Researcher: The target is a primase C-terminal domain-containing protein from Enterobacteriaceae.

Target sequence: KKEVRKSIVAEGRNTALFDNLRFYAYSIIFKYQKNDDFCGFMSALEEEAENINDSFEDQLSFKEINHTIRSISSWVWGTFDSDTFSEIQSNRAKK

Starting minibinder sequence: GIRESVEYGRKLPEDILEGRFPGTEEEKEEVTRIAKEILEKYRDKMSPQQQQIVENLLELADDPRALAMIADILATVIAGLL

The two are predicted to dock like this:
Amino acid sequence: KKEVRKSIVAEGRNTALFDNLRFYAYSIIFKYQKNDDFCGFMSALEEEAENINDSFEDQLSFKEINHTIRSISSWVWGTFDSDTFSEIQSNRAKK
Amino acid sequence: GIRESVEYGRKLPEDILEGRFPGTEEEKEEVTRIAKEILEKYRDKMSPQQQQIVENLLELADDPRALAMIADILATVIAGLL
């Protein structure tokens, strides 16, 4: 019962972190992909995740934060990396 | 249950990963129009940062990557209101 209550509270903050960090990643991804700078992208996400977590009254654990950072970075970078980008550029060439 | 809103938001990124982007110029224009309507209707439910991100992405609406990001943000906002 106590574990269920803690899980519900943690899920709300995990969701808030996931959403806000994901949207932040969208705002910066094109800048870092232009320079092929995954390491800079990761560093920016880590910094923003810490800022978001600092805003919570009860902070998420280091493990939870890192899981979220890895999930978002892998997904966003992979979705918009060179394979996906080449497909989009092929579509643009038709113009 | 508790996770229906989270699962709804998760399904949209899976559709994007499977390559279901708006394909025609007509589809892209329609998604852009709907996104602007949703942004206007739900602006007060979004943080200033979220609003700015959507507005910046709308400037790139010819890019299906930007449209996918807009759809994700707006679907997430709407799911949170339900």
């Amino acid at each position: 019962k106590k574990e269920v209550r803690k899980s519900i509270v943690a899920e709300g903050r995990n969701t808030a972190l996931f959403d806000n960090l994901r949207f932040y990643a969208y705002s910066i991804i094109f800048k870092y992909q232009k320079n092929d700078d995954f390491c800079g992208f990761m560093s920016a996400l880590e910094e923003e995740a810490e800022n978001i977590n600092d805003s919570f009254e009860d902070q998420l654990s280091f493990k939870e934060i890192n899981h979220t950072i890895r999930s978002i970075s892998s997904w966003v970078w992979g979705t918009f990396d060179s394979d996906t980008f080449s497909e989009i550029q092929s579509n643009r060439a038709k113009k | 249950g508790i996770r229906e809103s989270v699962e709804y938001g998760r399904k949209l990124p899976e559709d994007i990963l499977e390559g279901r982007f708006p394909g025609t110029e007509e589809e892209k224009e329609e998604v852009t129009r709907i996104a602007k309507e949703i942004l206007e209707k739900y602006r007060d439910k979004m943080s200033p940062q979220q609003q700015q991100i959507v507005e910046n992405l709308l400037e790139l609406a010819d890019d299906p990557r930007a449209l996918a990001m807009i759809a994700d943000i707006l679907a997430t906002v709407i799911a949170g209101l339900l």

Modeller: Every structure and binding outcome discussed here is computed, not measured.

Researcher: Is binding lower or higher after the binder mutation Met69→Ile?

Modeller: Much lower, by prediction. On helix 4, Met69 lies against the target's Tyr26, Phe30 and Phe80, whereas isoleucine yields no reliable pose. A flexible side chain probably fits among these rings better than a short, branched one.

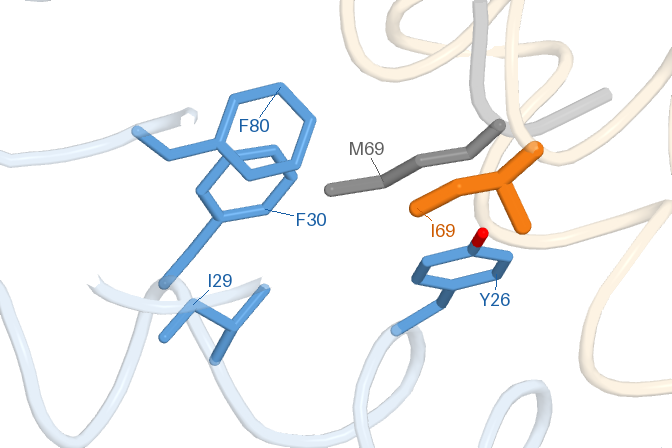
Met69→Ile overlaid on the parent's pose, with the old side chain gray, the new one orange, and target Tyr26, Ile29, Phe30 and Phe80 blue. These views use one predicted model apiece and draw its polar contacts as dashes; the text counts only contacts that most of the models share.

Researcher: Is Arg65→Leu enhancing, neutral or detrimental for affinity?

Modeller: Strongly detrimental in the model. Arg65, also on helix 4, rests against target Phe30, Phe80 and Phe85, and with leucine the binder's placement becomes uncertain. Arginine's reach and positive charge may both suit those aromatic faces.

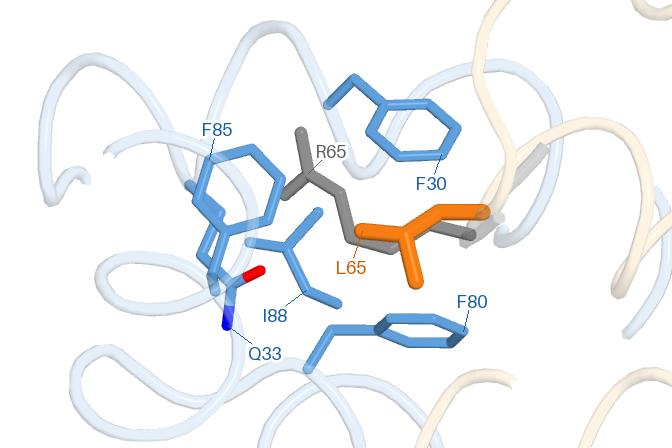
Arg65→Leu beside target Phe30, Phe80 and Phe85.

Researcher: Does Met69→Leu strengthen binding?

Modeller: No, predicted binding gets far weaker. No dependable pose replaces methionine's fit against target Tyr26, Phe30 and Phe80. Leucine is similarly sized and hydrophobic, so shape seems to matter.

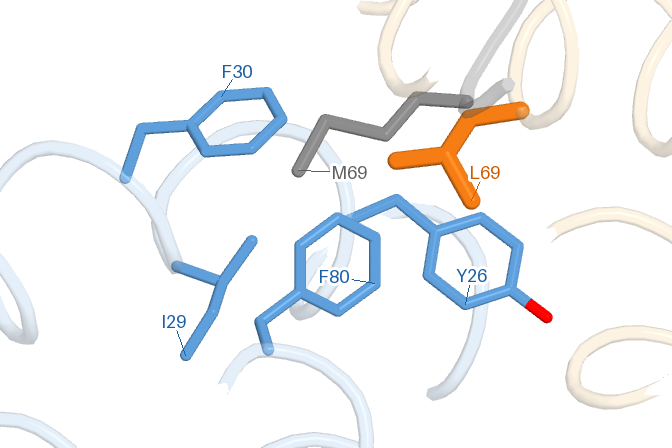
Met69→Leu among target Tyr26, Ile29, Phe30 and Phe80.

Researcher: Can Leu60→Phe + Arg65→Asn out-bind the parent?

Modeller: No, it is predicted to fall short. Leu60 on helix 3 and Arg65 both touch target Phe30 in the parent, but this candidate cannot be placed confidently. Added bulk at 60 or lost reach at 65 could be responsible.

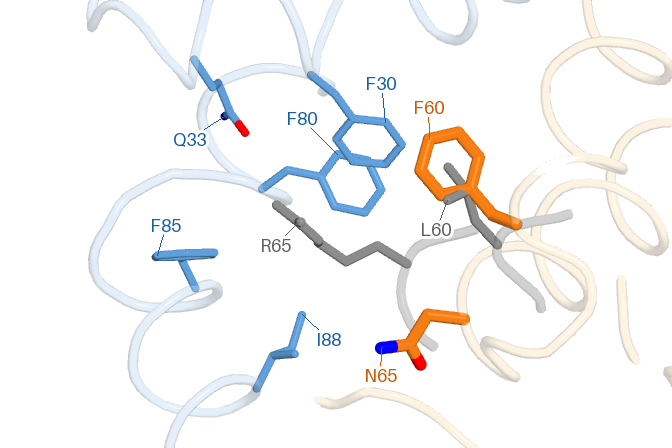
Leu60→Phe + Arg65→Asn on the parent's pose, near target Phe30, Phe80 and Phe85.

Researcher: Is binding lower or higher after Glu26→Arg + Leu60→Asn?

Modeller: Neither; it is computed to be essentially the same. Binder position 26, on helix 2, has no lasting target contact either way, and Asn60 still meets target Phe30. The pose shifts, bringing binder Leu17 against target Phe85, and binder Asp63 and Ala66 against target Phe30. These additions bring no net benefit, so the starting design remains the parent.

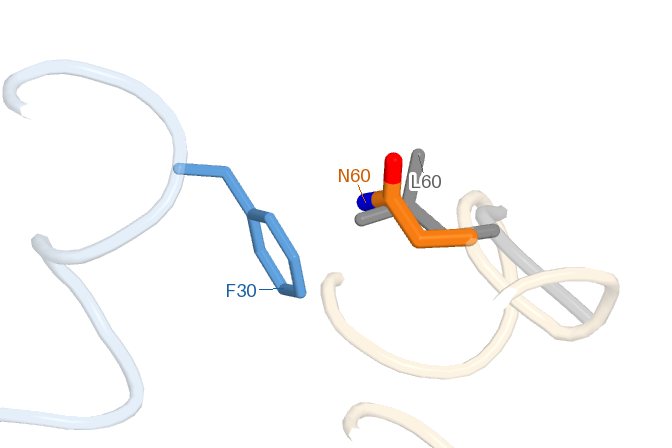
Leu60→Asn beside target Phe30, with the parent laid onto the new pose.

Researcher: How would you classify Arg65→Glu?

Modeller: Strongly detrimental to predicted affinity. Arginine's packing on target Phe30, Phe80 and Phe85 gives way to an uncertain pose. A shorter, negative side chain is probably a poor partner for electron-rich ring faces.

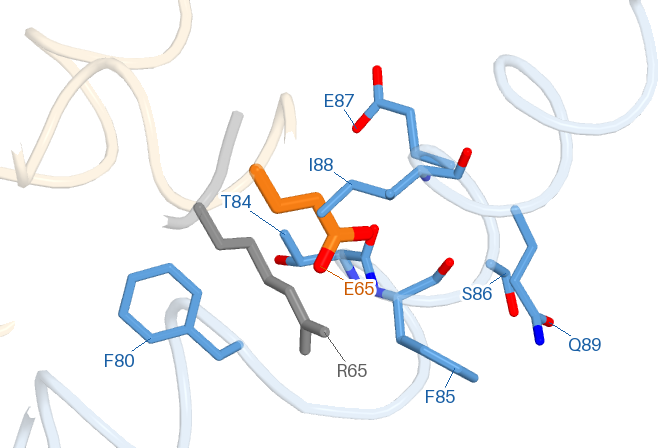
Arg65→Glu on the parent's pose, near target Phe80, Phe85 and Glu87.

Researcher: Does Gln50→Thr strengthen binding?

Modeller: Yes, it strengthens modelled binding, and this candidate becomes the parent. Both side chains, on helix 3, lean on target Phe23, but the pose shifts and binder Arg65 gains contact with target Ser82. The more compact threonine may let the binder settle more favorably.

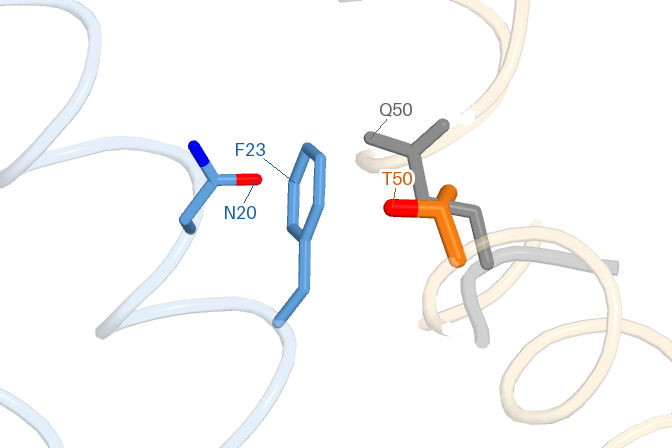
Gln50→Thr beside target Asn20 and Phe23.

Researcher: Can Ser5→Ala + Pro64→Ile out-bind this parent?

Modeller: No, the prediction is a tie. On helix 1, Ala5 gives up serine's faint contact with target Thr15. On helix 4, Pro64 sits against target Phe85 and Gln89, while isoleucine only grazes Phe85 and Ile88. The pose moves, and binder Pro13 leaves target Trp75. The contacts don't explain why these losses cost so little.

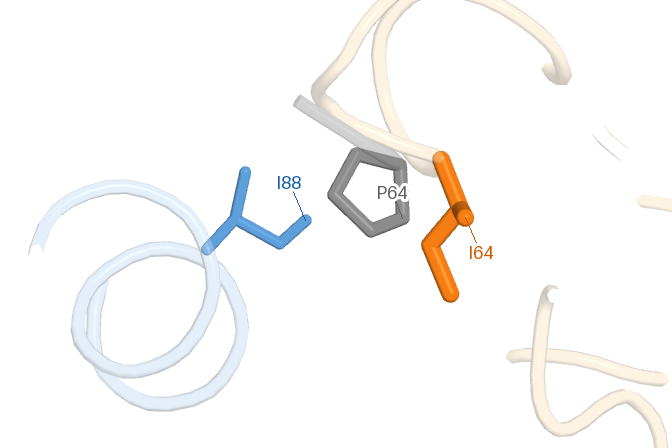
Pro64→Ile near target Ile88, with the parent laid onto the new pose.

Researcher: With Thr50 in place, is binding lower or higher after Met69→Ile?

Modeller: Much lower again, the model indicates. Methionine's seat among target Tyr26, Phe30 and Phe80 gives way to an unreliable pose, so Thr50 apparently cannot compensate.

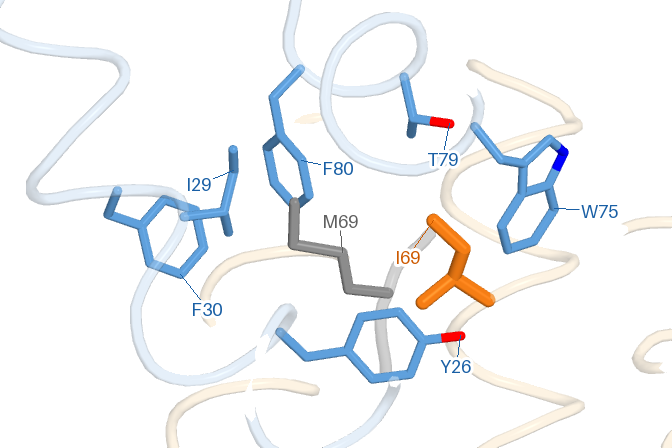
Met69→Ile among target Tyr26, Phe30, Trp75 and Phe80.

Researcher: Is Leu12→Val + Pro22→Lys enhancing, neutral or detrimental?

Modeller: Neutral for computed affinity. Binder position 12, on helix 1, makes no consistent target contact with either side chain. Loop residue Pro22 only brushes target Arg92, and lysine loses that touch, which probably contributes little.

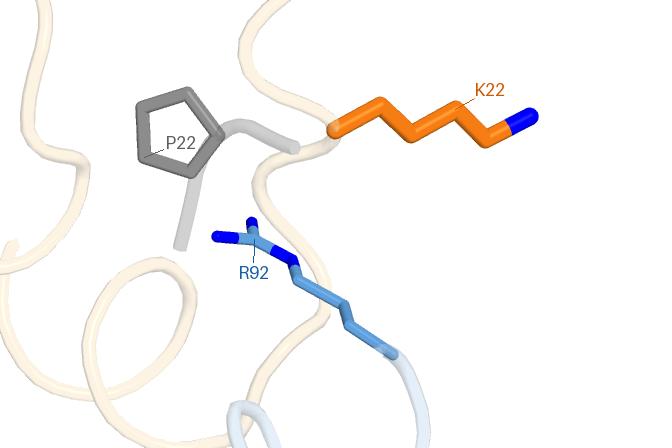
Pro22→Lys near target Arg92.

Researcher: Does Pro64→Val strengthen binding?

Modeller: No, expected binding stays about the same. Valine keeps proline's contact with target Phe85 and loses the one with Gln89, suggesting the latter is dispensable.

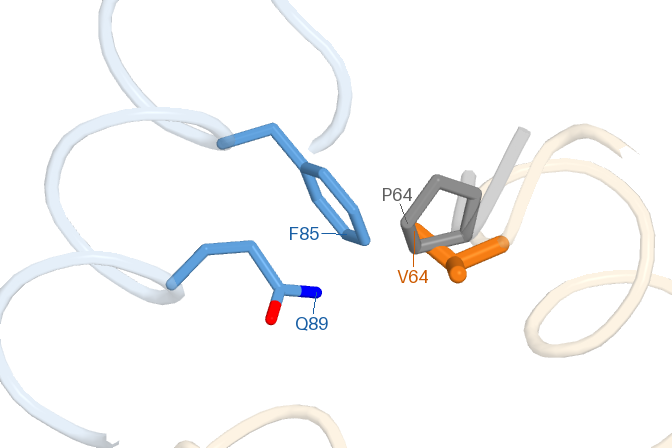
Pro64→Val beside target Phe85 and Gln89.

Researcher: Can Leu57→Glu out-bind the parent?

Modeller: No, it falls far short in the prediction. Leu57, on helix 3, only skims target Tyr26 and Phe30, yet glutamate leaves no trustworthy pose. Burying a charge beside those rings may be costly, or it may disturb the binder's own packing.

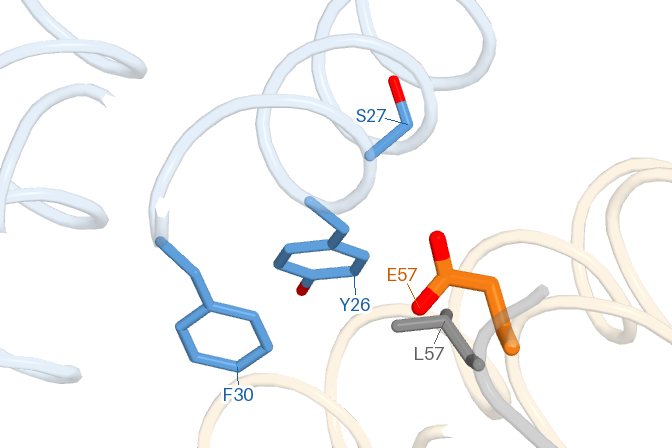
Leu57→Glu on the parent's pose, near target Tyr26, Ser27 and Phe30.

Researcher: Is binding lower or higher after Pro13→Phe + Val31→Ala?

Modeller: Much higher by prediction, and both mutations join Thr50 in the parent. Like proline, Phe13 meets target Trp75, while binder position 31, on helix 2, has no stable target contact before or after. Binder Leu17, Met69 and Val77 gain contacts with target Phe80, Ile29 and Phe23, respectively. Phenylalanine offers tryptophan a broad aromatic surface, and removing proline may steady helix 1, but neither mutation appears alone, so the credit belongs to the pair.

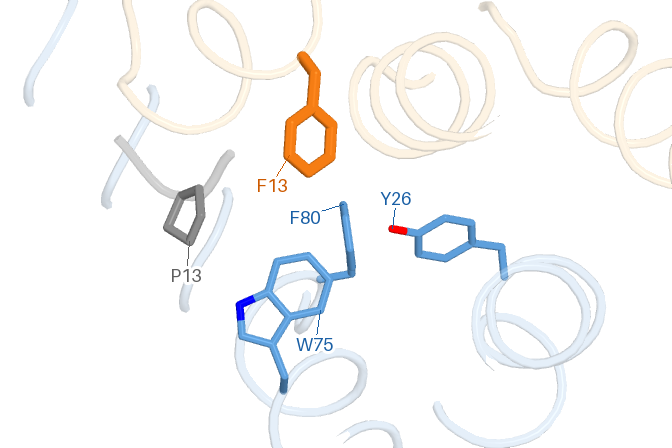
Pro13→Phe near target Tyr26, Trp75 and Phe80, with the earlier binder laid onto the new pose.

Researcher: How would you classify Asp63→Gln + Thr76→Val?

Modeller: Strongly detrimental to modelled affinity. Binder loop position 63 grazes target Phe30 either way. On helix 4, Val76 retains threonine's packing against target Asp19 and Phe23 but lacks the hydroxyl that hydrogen-bonds to target Arg22. Binder Leu17 and Thr50 lose contact with target Thr79 and Phe23, respectively, and binder Gln49 loses its hydrogen bond to target Glu48, although binder Arg65 gains one to target Gln33. The missing hydroxyl is a plausible cause, but Gln63 may contribute.

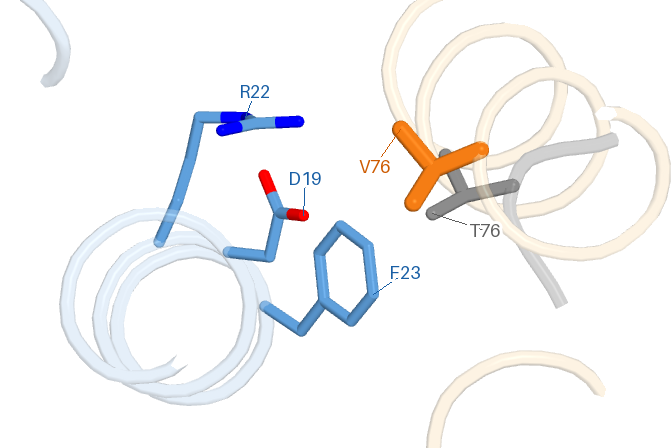
Thr76→Val beside target Asp19, Arg22 and Phe23.

Researcher: Does Pro64→Trp + Arg65→Phe strengthen binding?

Modeller: No, predicted binding gets weaker. Trp64 still touches target Phe85, and Phe65 keeps target Phe30, Phe80 and Phe85. However, arginine's contact with target Ser82 and its hydrogen bond to the Phe80 backbone disappear. Binder Asp63 settles against target Phe30, while binder Val77 leaves target Phe23. Ring packing may not replace that hydrogen bond, though tryptophan's bulk could also matter.

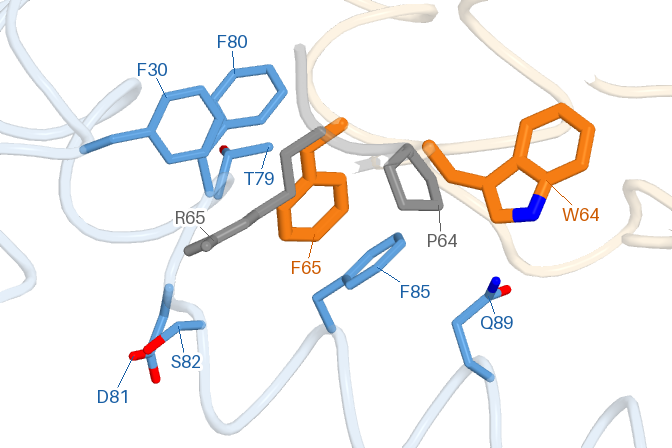
Pro64→Trp + Arg65→Phe near target Phe30, Phe80, Ser82 and Phe85.

Researcher: Can Phe13→Trp + Ile73→Phe out-bind the parent?

Modeller: No, it is computed to fall far short. In the parent, Phe13 meets target Trp75, and Ile73 on helix 4 fits against target Phe23 and Tyr26. With both binder side chains enlarged, no convincing pose emerges. Either could be crowding the interface.

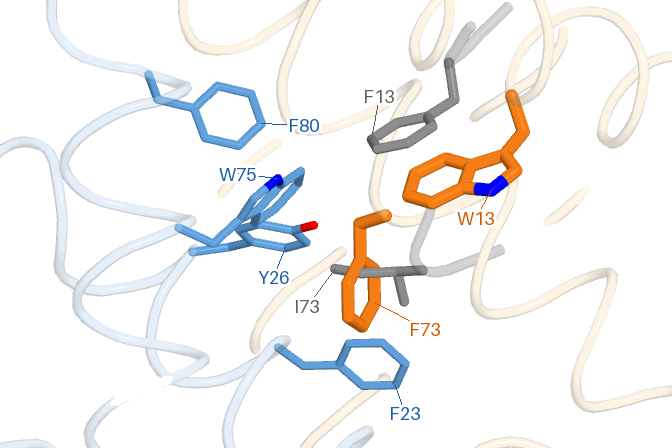
Phe13→Trp + Ile73→Phe on the parent's pose, near target Phe23, Tyr26, Trp75 and Phe80.

Researcher: Which design is best overall?

Modeller: The one carrying Pro13→Phe + Val31→Ala + Gln50→Thr. It has a confidently modelled interface and is predicted to bind far better than the start.

Final sequence: GIRESVEYGRKLFEDILEGRFPGTEEEKEEATRIAKEILEKYRDKMSPQTQQIVENLLELADDPRALAMIADILATVIAGLL

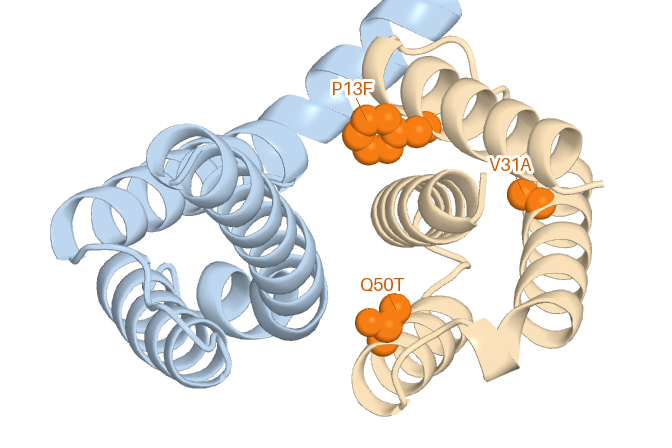
The final complex, with the target pale blue, the binder pale orange, and the side chains from Pro13→Phe + Val31→Ala + Gln50→Thr as orange spheres.

Researcher: What does this target want from a binder?

Modeller: The predictions favor close packing over its aromatic surface, supported by polar contacts. Binder helix 4 carries much of this: flexible Met69 among target Tyr26, Ile29, Phe30 and Phe80, and long, positive Arg65 across target Phe30, Phe80 and Phe85, with a hydrogen bond to the Phe80 backbone. The binder's aliphatic Ile73 and Val77 cover target Phe23. Target Arg22 takes a salt bridge from binder Asp72, which no candidate varies, and a hydrogen bond from binder Thr76.

Elsewhere on the binder, the predictions favor threonine at 50 against target Phe23, and phenylalanine at 13 against target Trp75, together with alanine at 31. Binder positions 60 and 64 tolerate some change without gain.

The predictions disfavor branched replacements at binder position 69, leucine or glutamate at 65, and glutamate at 57. On the less direct evidence of paired mutations, they also disfavor asparagine or phenylalanine at 65, removing the hydroxyl at 76, and enlarging 13 and 73 together.